# Refining a minibinder against a bacterial MaoC-like protein

The target is a bacterial MaoC-like protein: MTDRLDIETITVGQELSPINKYMTQEKINTYISAAEDYNPIHTDPEYAKNTAFKSTIAPGYQFIAYLSELMARDFGEKWITAGGMELRLIRPVFPKDTLSVGAKVVEKRKEGGNTFIKCDVWIKNQVGNDIVAGYTTVAC

The starting design is an 81-residue minibinder: MKLSAKEKKRLREIFKAARDYFKNSGSSSADNKNYLYLVSLLDKALFSDEKDEVLKEAREFFKEVFGDDSFKSFDDIISKF

Co-folded model of the target and the binder:
């Protein structure tokens, strides 16, 4: 079973199949160890409870990575070689949040030998609040 | 799941190499999305049930982007999960 979209059949208004992720403190700690991002807001509960968030939060790169995953799933090699993204971080992600990662095709046009695709993209939490919003592009 | 000190060091080496490659290539937003894809592969490899599919996907990604032995260390880490 293939996950990749057929570029010929993609239509404007089409929503990509969403990805659901569950954020945990374990995932945050593992990412921090690998990325060497030592900001205590991510890993130190005593420090974090004295901030405006009142909890540890996931680093932005950790959860916006899920949008790159979605795009790579559906556009494959073309995402890697000819993709782009412009994103805005709106809300923090806390441990135990469930994230819904989605995209909708909003533009498809031919430019010579290439097909240009633009998607509106988002991440929402379990209560439907926007975490990330923006768009992606792929030159197919 | 807990990683040993050696596994954490290997993982940091992979991330450092990826960060250095994308900084040195000079392309900012396009390179960021590929670094972010690597981050997502780590998440899937460590915390999902689809390990074999993630390993295949990671090998293809490393071949396309890096063309080096970096994926051996990634394979070693993933195969333990």
């Amino acid at each position: 079973m293939t996950d990749r979209l057929d570029i010929e059949t993609i239509t404007v208004g089409q929503e990509l199949s969403p990805i659901n992720k569950y954020m945990t403190q374990e995932k945050i700690n593992t990412y921090i160890s690998a990325a060497e991002d030592y900001n205590p807001i991510h890993t130190d509960p005593e420090y974090a409870k004295n901030t405006a968030f009142k909890s540890t939060i996931a680093p932005g790169y950790q959860f916006i990575a899920y949008l790159s995953e979605l795009m790579a799933r559906d556009f494959g090699e073309k995402w890697i070689t000819a993709g782009g993204m412009e994103l805005r971080l709106i809300r923090p992600v806390f441990p135990k949040d469930t994230l819904s990662v989605g995209a909708k095709v909003v533009e498809k046009r031919k430019e010579g030998g290439n097909t240009f695709i633009k998607c509106d993209v988002w991440i929402k939490n379990q209560v439907g609040n926007d975490i990330v919003a923006g768009y992606t592009t792929v030159a197919c | 799941m807990k990683l040993s000190a050696k596994e954490k060091k290997r993982l940091r080496e992979i991330f450092k190499a990826a960060r250095d490659y994308f900084k040195n290539s000079g392309s900012s937003s396009a390179d960021n999305k590929n670094y972010l894809y690597l981050v997502s592969l780590l998440d899937k490899a460590l915390f999902s049930d689809e390990k074999d599919e993630v390993l295949k996907e990671a090998r293809e990604f490393f071949k396309e982007v890096f063309g080096d032995d970096s994926f051996k260390s990634f394979d070693d880490i993933i195969s333990k999960f």

The site is mostly helical. The binder's second helix lies across target Tyr61, Ile64, Ala65 and Ile80, a hydrophobic surface bordered by target Lys27 and Glu69. Its first helix meets target Ala34 and Glu36, and its third passes target Glu77.

Every structure and effect here comes from a computer model of the interface, not from measurement. Each step alters the incumbent, the best design so far, and its replacements carry forward only if it wins.

1. What does Ala18→Leu/Arg19→Lys/Val39→Ala/Ala45→Ile do? The calculation strongly disfavors it and finds no reliable binding arrangement. Originally, binder Arg19 forms a salt bridge with target Glu36, and Val39 rests against target Tyr31 and Ala65. Shrinking the valine may leave a gap, while larger residues at 18 and 45 could strain the binder's fold.

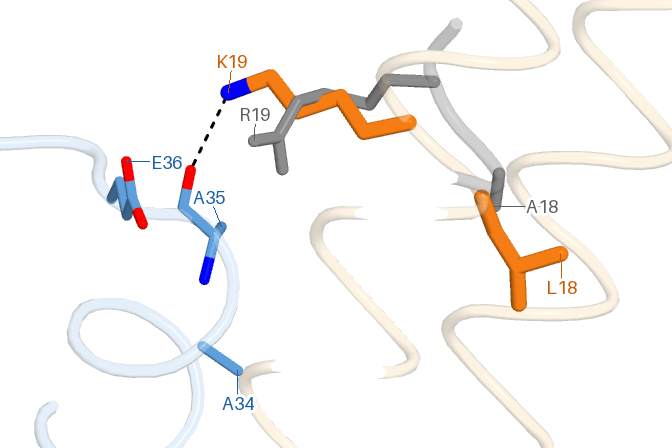
Arg19→Lys and Ala18→Leu near target Ala34, Ala35 and Glu36, with old side chains gray, new ones orange and target residues blue. Throughout, dashed lines are the polar contacts of just the one model drawn; the text counts only contacts that most of the models share.

2. How does Asp31→Asn/Val39→Ile/Lys44→Arg fare? It is predicted to bind much more tightly and becomes the incumbent. Ile39 keeps the valine's contacts and also reaches target Tyr61, plausibly filling the space better. Arg44 lies against target Glu69, where lysine made a salt bridge, and loop position 31 has no lasting contact. No replacement can be credited alone.

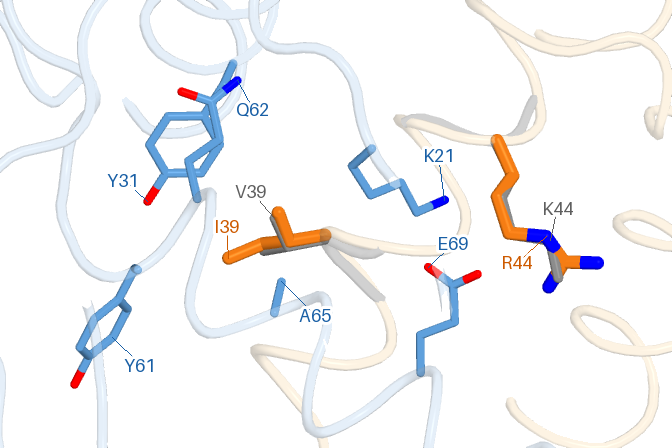
Val39→Ile and Lys44→Arg with target Tyr31, Tyr61, Ala65 and Glu69.

3. What comes of Lys33→Pro/Leu42→His? Predicted binding weakens. Proline adds contact with target Gly84 but cannot supply lysine's hydrogen bonds to the backbone of target Trp79 and Ile80, which may explain the cost. Binder position 42 only grazes target Ala34 either way.

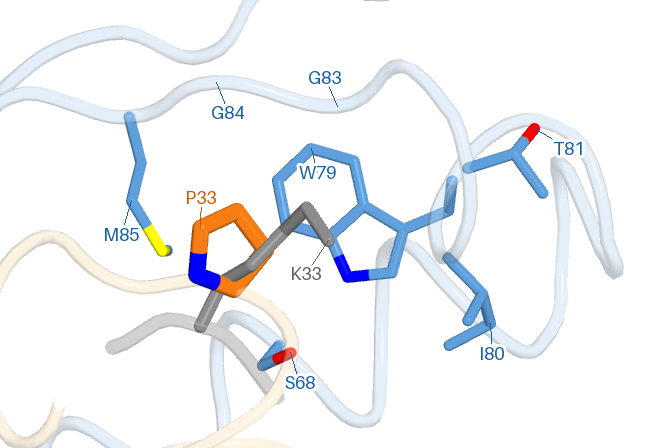
Lys33→Pro beside target Trp79, Ile80 and Gly84.

4. What about Phe15→Gly/Phe47→Arg/Val65→Ile? It is heavily disfavored, and the model cannot place it with confidence. In the incumbent, Phe15 covers target Ala34 and Ala35, while Phe47 leans on target Glu26, Lys27 and Thr30. Losing both rings probably removes useful packing, and glycine may loosen the first helix.

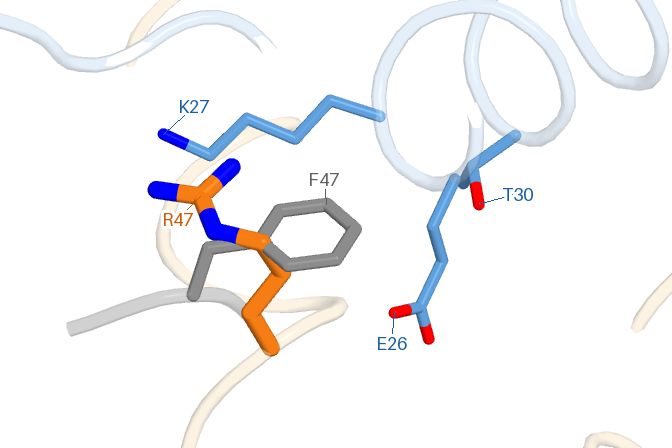
Phe47→Arg with target Glu26, Lys27 and Thr30.

5. Where does Lys33→Pro/Ser40→Ala/Leu42→His/Asp43→Glu lead? To a new incumbent, predicted to bind more tightly. It differs from step 3 only by Ala40 and Glu43, so that pair makes the difference. Alanine suits a helix and keeps serine's contacts with target Ala65 and Glu69. The longer glutamate retains aspartate's salt bridge to target Lys27 and hydrogen bond to target Tyr66, adding another to target Gln62.

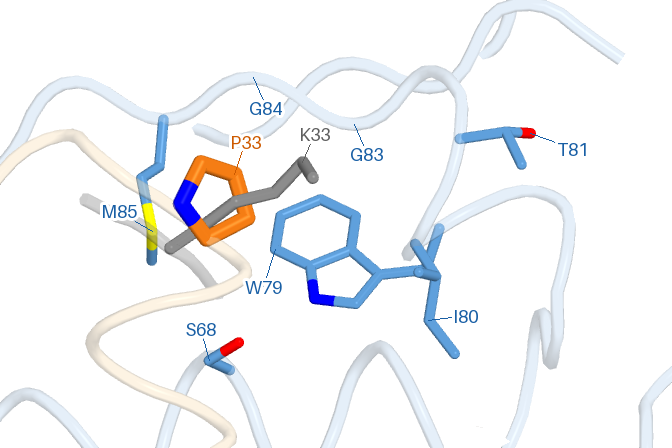
Lys33→Pro among target Ser68, Trp79, Gly83, Gly84 and Met85.

6. What follows from Leu36→Phe/Glu43→Lys/Phe47→His? Binding is expected to be far weaker, with no dependable structure to inspect. The incumbent's Leu36 nestles against target Ile64, Ala65 and Met85, where a ring may not fit. Lys43 would also put a positive charge opposite target Lys27.

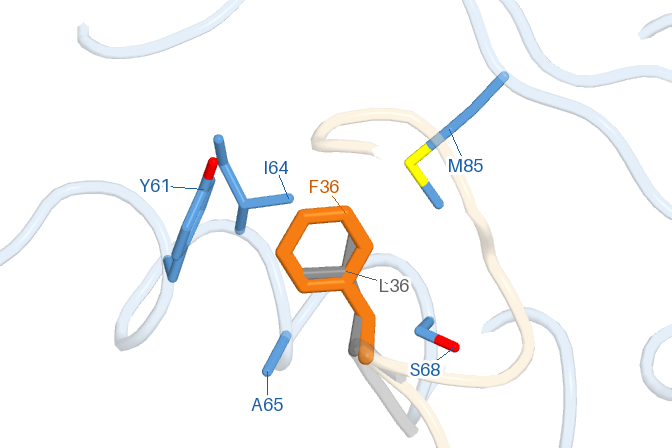
Leu36→Phe near target Ile64, Ala65 and Met85.

7. How is Leu46→Pro/Lys56→Val/Glu60→Gln received? The calculation strongly disfavors it and leaves its placement uncertain. Binder Leu46 and Lys56 had little or no target contact, but proline inside the second helix could distort the main binding surface. Neutral Gln60 also cannot keep glutamate's salt bridge with target Arg4.

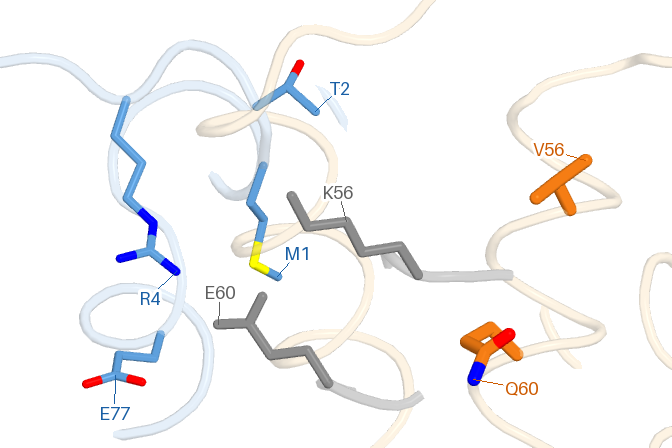
Glu60→Gln and Lys56→Val, overlaid on the earlier design's pose, with target Arg4 and Glu77.

8. What happens with Ser29→Gln/Ile39→Arg/Arg44→Val/Glu60→Ala? It is predicted to bind far more weakly, and no convincing complex emerges. Arg39 would bring charge into the hydrophobic patch of target Tyr31, Tyr61 and Ala65. Val44 and Ala60 cannot maintain the incumbent's salt bridges to target Glu69 and Arg4.

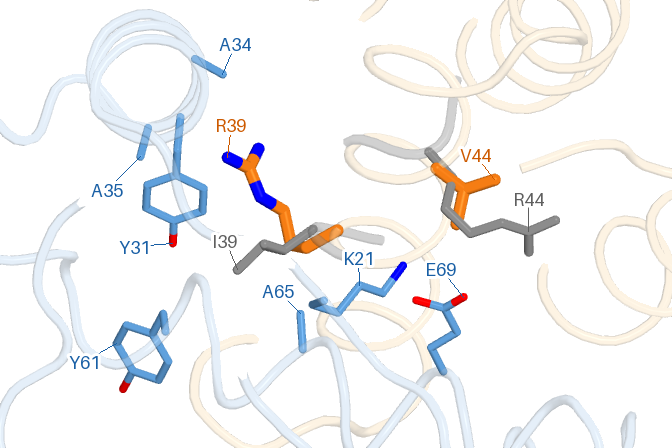
Ile39→Arg and Arg44→Val beside target Tyr31, Tyr61, Ala65 and Glu69.

9. What is the effect of Leu36→Met/Ala40→Ser/Glu43→Leu/Glu57→Met? Computed binding is much weaker, and the binder shifts on the target. Leu43 touches target Tyr31 and Gln62 but gives up the polar links to target Lys27 and Tyr66, a likely cost. Met36 also loses target Met85, and Ser40 loses target Glu69.

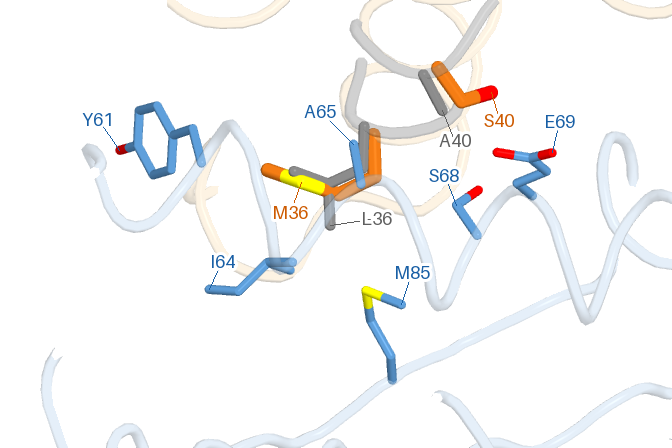
Leu36→Met and Ala40→Ser with target Tyr61, Ala65, Glu69 and Met85.

10. How does Ala30→Leu/Pro33→Phe/Glu60→Met compare? The calculation disfavors it. Binder positions 30 and 33 lose their backbone hydrogen bonds to target Tyr61 and Ser68, respectively. Met60 trades the salt bridge for packing around target Glu77 and Ile80, which apparently does not compensate.

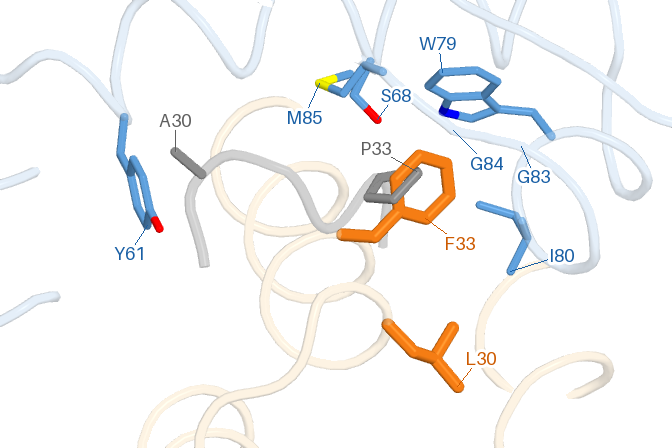
Pro33→Phe and Ala30→Leu near target Tyr61, Ser68 and Ile80.

11. What does Lys16→Glu/Tyr37→Asn/Lys56→Ala/Glu60→Asp bring? Much weaker predicted binding. Binder Tyr37 spanned target Glu69, Ala72 and Ile80, whereas the small asparagine hardly reaches the surface. The salt bridges from Lys16 to target Glu36 and from Glu60 to target Arg4 also vanish, so several losses may add up.

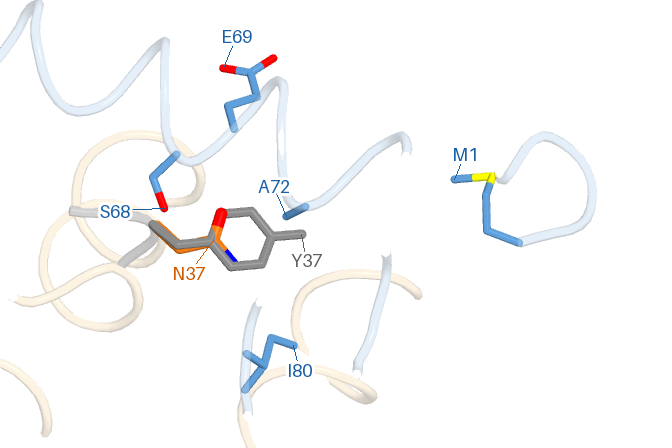
Tyr37→Asn with target Ser68, Glu69, Ala72 and Ile80.

12. And Arg19→Tyr/Glu43→Tyr? This pair is strongly disfavored, with no trustworthy bound structure. Binder Arg19 had rested on target Ala34. Position 43 seems the likelier problem, since a bulky, neutral tyrosine cannot reproduce glutamate's charge pairing with target Lys27.

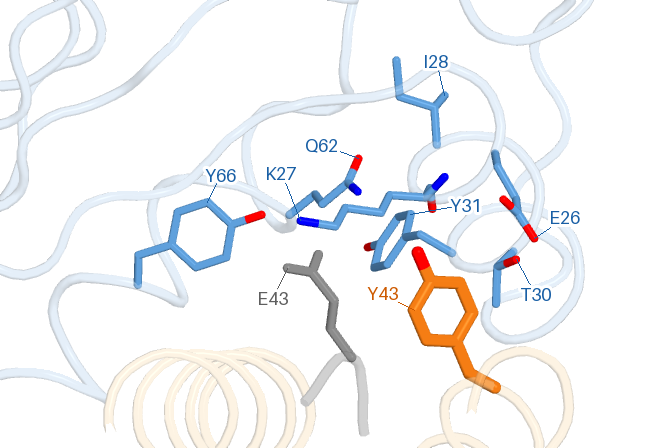
Glu43→Tyr, overlaid on the earlier design's pose, with target Lys27, Gln62 and Tyr66.

13. What results from Asn34→Thr/Phe47→Met/Glu53→Asn? The variant is predicted to bind more weakly. Thr34 keeps the hydrogen bond to target Ile80's backbone, Met47 keeps phenylalanine's partners, and position 53 has no steady contact. These contacts do not explain the decline.

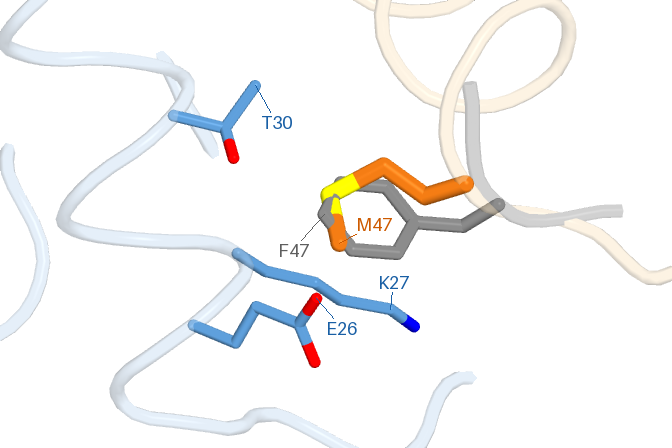
Phe47→Met beside target Glu26, Lys27 and Thr30.

14. How does the model judge Arg19→Phe/Glu57→Leu/Glu60→Ile? It favors this design, which takes over as incumbent. Phe19 covers target Ala35 as well as Ala34, a sensible match of ring and small nonpolar side chains. Ile60 gives up the bridge to target Arg4 but sits against target Glu77, perhaps relieving repulsion between acids. Binder position 57 still makes no steady contact.

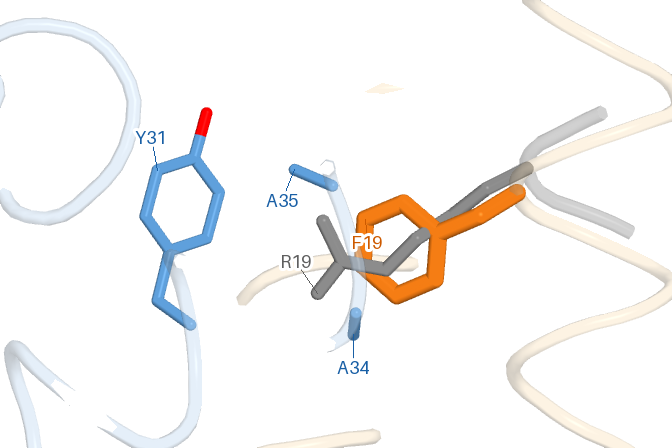
Arg19→Phe with target Tyr31, Ala34 and Ala35.

15. What does Phe19→Ala/Tyr35→Ile/Glu64→Pro yield? Modelled binding is far weaker. All three positions lose their partners: target Ala34 and Ala35 for 19, target Tyr61 for 35, and target Glu77 and Ile80 for 64. Proline may also disturb the binder's third helix.

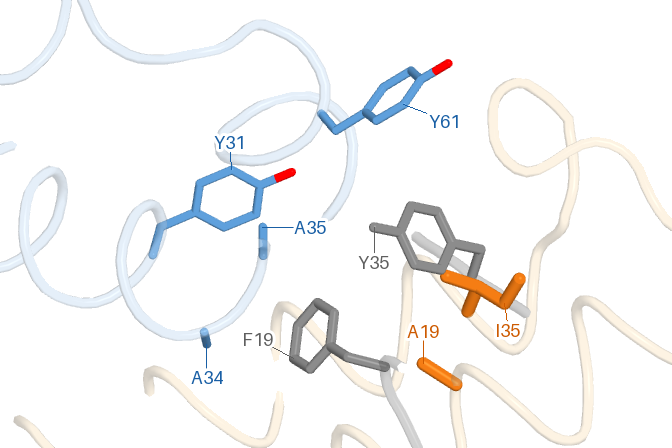
Phe19→Ala and Tyr35→Ile near target Ala34, Ala35 and Tyr61.

16. What about Ala30→Met/Phe71→Ala? It is predicted to bind more tightly, and both replacements join the incumbent. Met30 keeps the backbone hydrogen bond and packing with target Tyr61 while extending to target Ile64 and Leu89. That hydrophobic reach is a plausible cause, though binder position 71, with no steady target contact, could act through the fold.

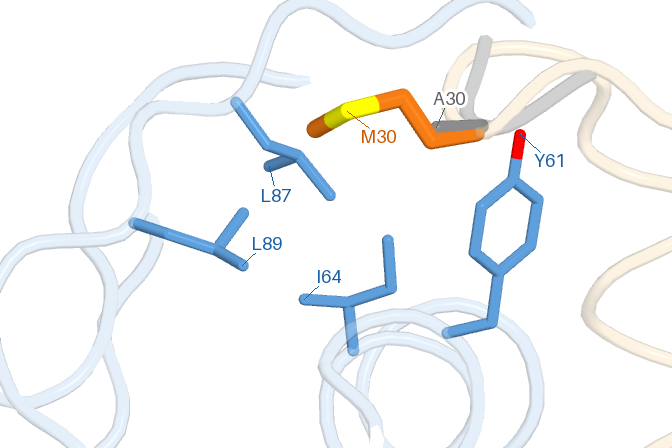
Ala30→Met with target Tyr61, Ile64, Leu87 and Leu89.

17. How does Ser28→Glu/Ser29→Asp/Phe47→Glu/Glu64→Val turn out? It is disfavored by the calculation. Glu47 gains a salt bridge to target Lys27 but loses the ring's broader packing, possibly a poor trade. Val64 still touches target Glu77 and Ile80, and the two loop positions meet target Tyr61 as before.

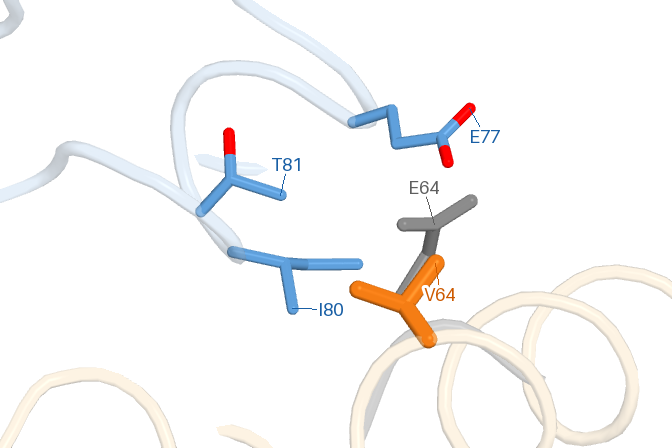
Glu64→Val beside target Glu77, Ile80 and Thr81.

18. What comes of Glu43→Phe/Glu64→Gln? Predicted binding weakens sharply, and the binder's position becomes uncertain. Gln64 would remove a like charge near target Glu77, so suspicion falls mainly on Phe43, which cannot make glutamate's polar links to target Lys27 and Tyr66.

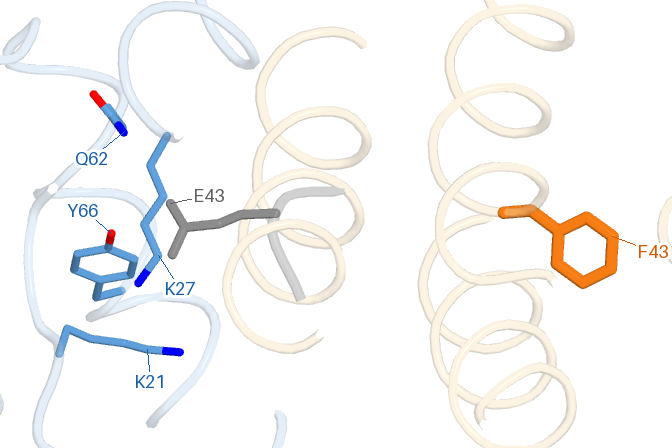
Glu43→Phe, overlaid on the earlier design's pose, with target Lys27, Gln62 and Tyr66.

19. How does Ile14→Leu/Tyr37→Leu fare? It is expected to bind more weakly. Leu37 holds on to target Ser68, Ala72 and Ile80 but not Glu69, while binder position 14 has no steady contact. As in step 11, tyrosine's reach appears useful.

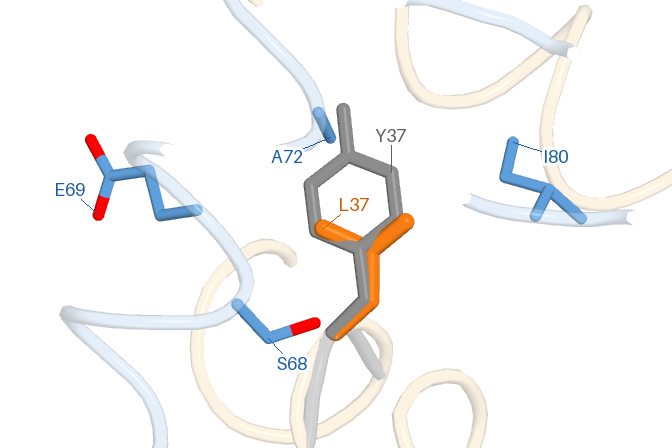
Tyr37→Leu with target Ser68, Glu69, Ala72 and Ile80.

The best design overall comes from step 16 and combines the replacements of steps 2, 5, 14 and 16. Its interface is confidently modelled, and it is predicted to bind far more tightly than the start.

Its sequence is: MKLSAKEKKRLREIFKAAFDYFKNSGSSSMNNPNYLYLIALHERALFSDEKDEVLKLARIFFKEVFGDDSAKSFDDIISKF

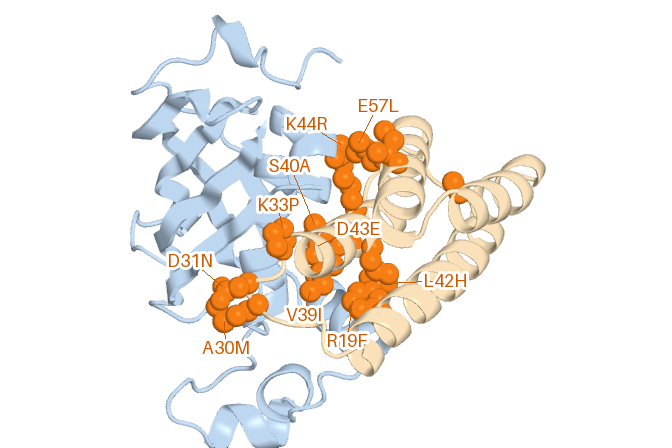
The final complex, with the target pale blue, the binder pale orange and side chains that differ from the start as orange spheres.

What does this target want from a binder? Replacements always came in groups, so preferences at single positions are inferences. The predictions favor a second helix with a fitted hydrophobic face: Leu36, Ile39 and a small Ala40 around target Ala65, with aromatic Tyr35, Tyr37 and Phe47 spreading the contact. They also favor nonpolar reach at the edges, with Phe19 over target Ala34 and Ala35, Met30 extending to target Leu89, and uncharged Ile60 beside target Glu77.

Among polar contacts, the favored designs keep an acid at binder position 43, facing target Lys27 and Tyr66. Every variant without it is strongly disfavored. Positive Lys16 and Arg44 complement target Glu36 and Glu69, and Asn34 hydrogen bonds to the backbone of target Ile80.

The predictions argue against charge at binder position 39, a bulky ring at 36 or 43, and giving up the final design's interface aromatics. Proline is tolerated at 33, at the start of the second helix, but variants carrying it further along a helix, at 46 or 64, are predicted to bind far more weakly.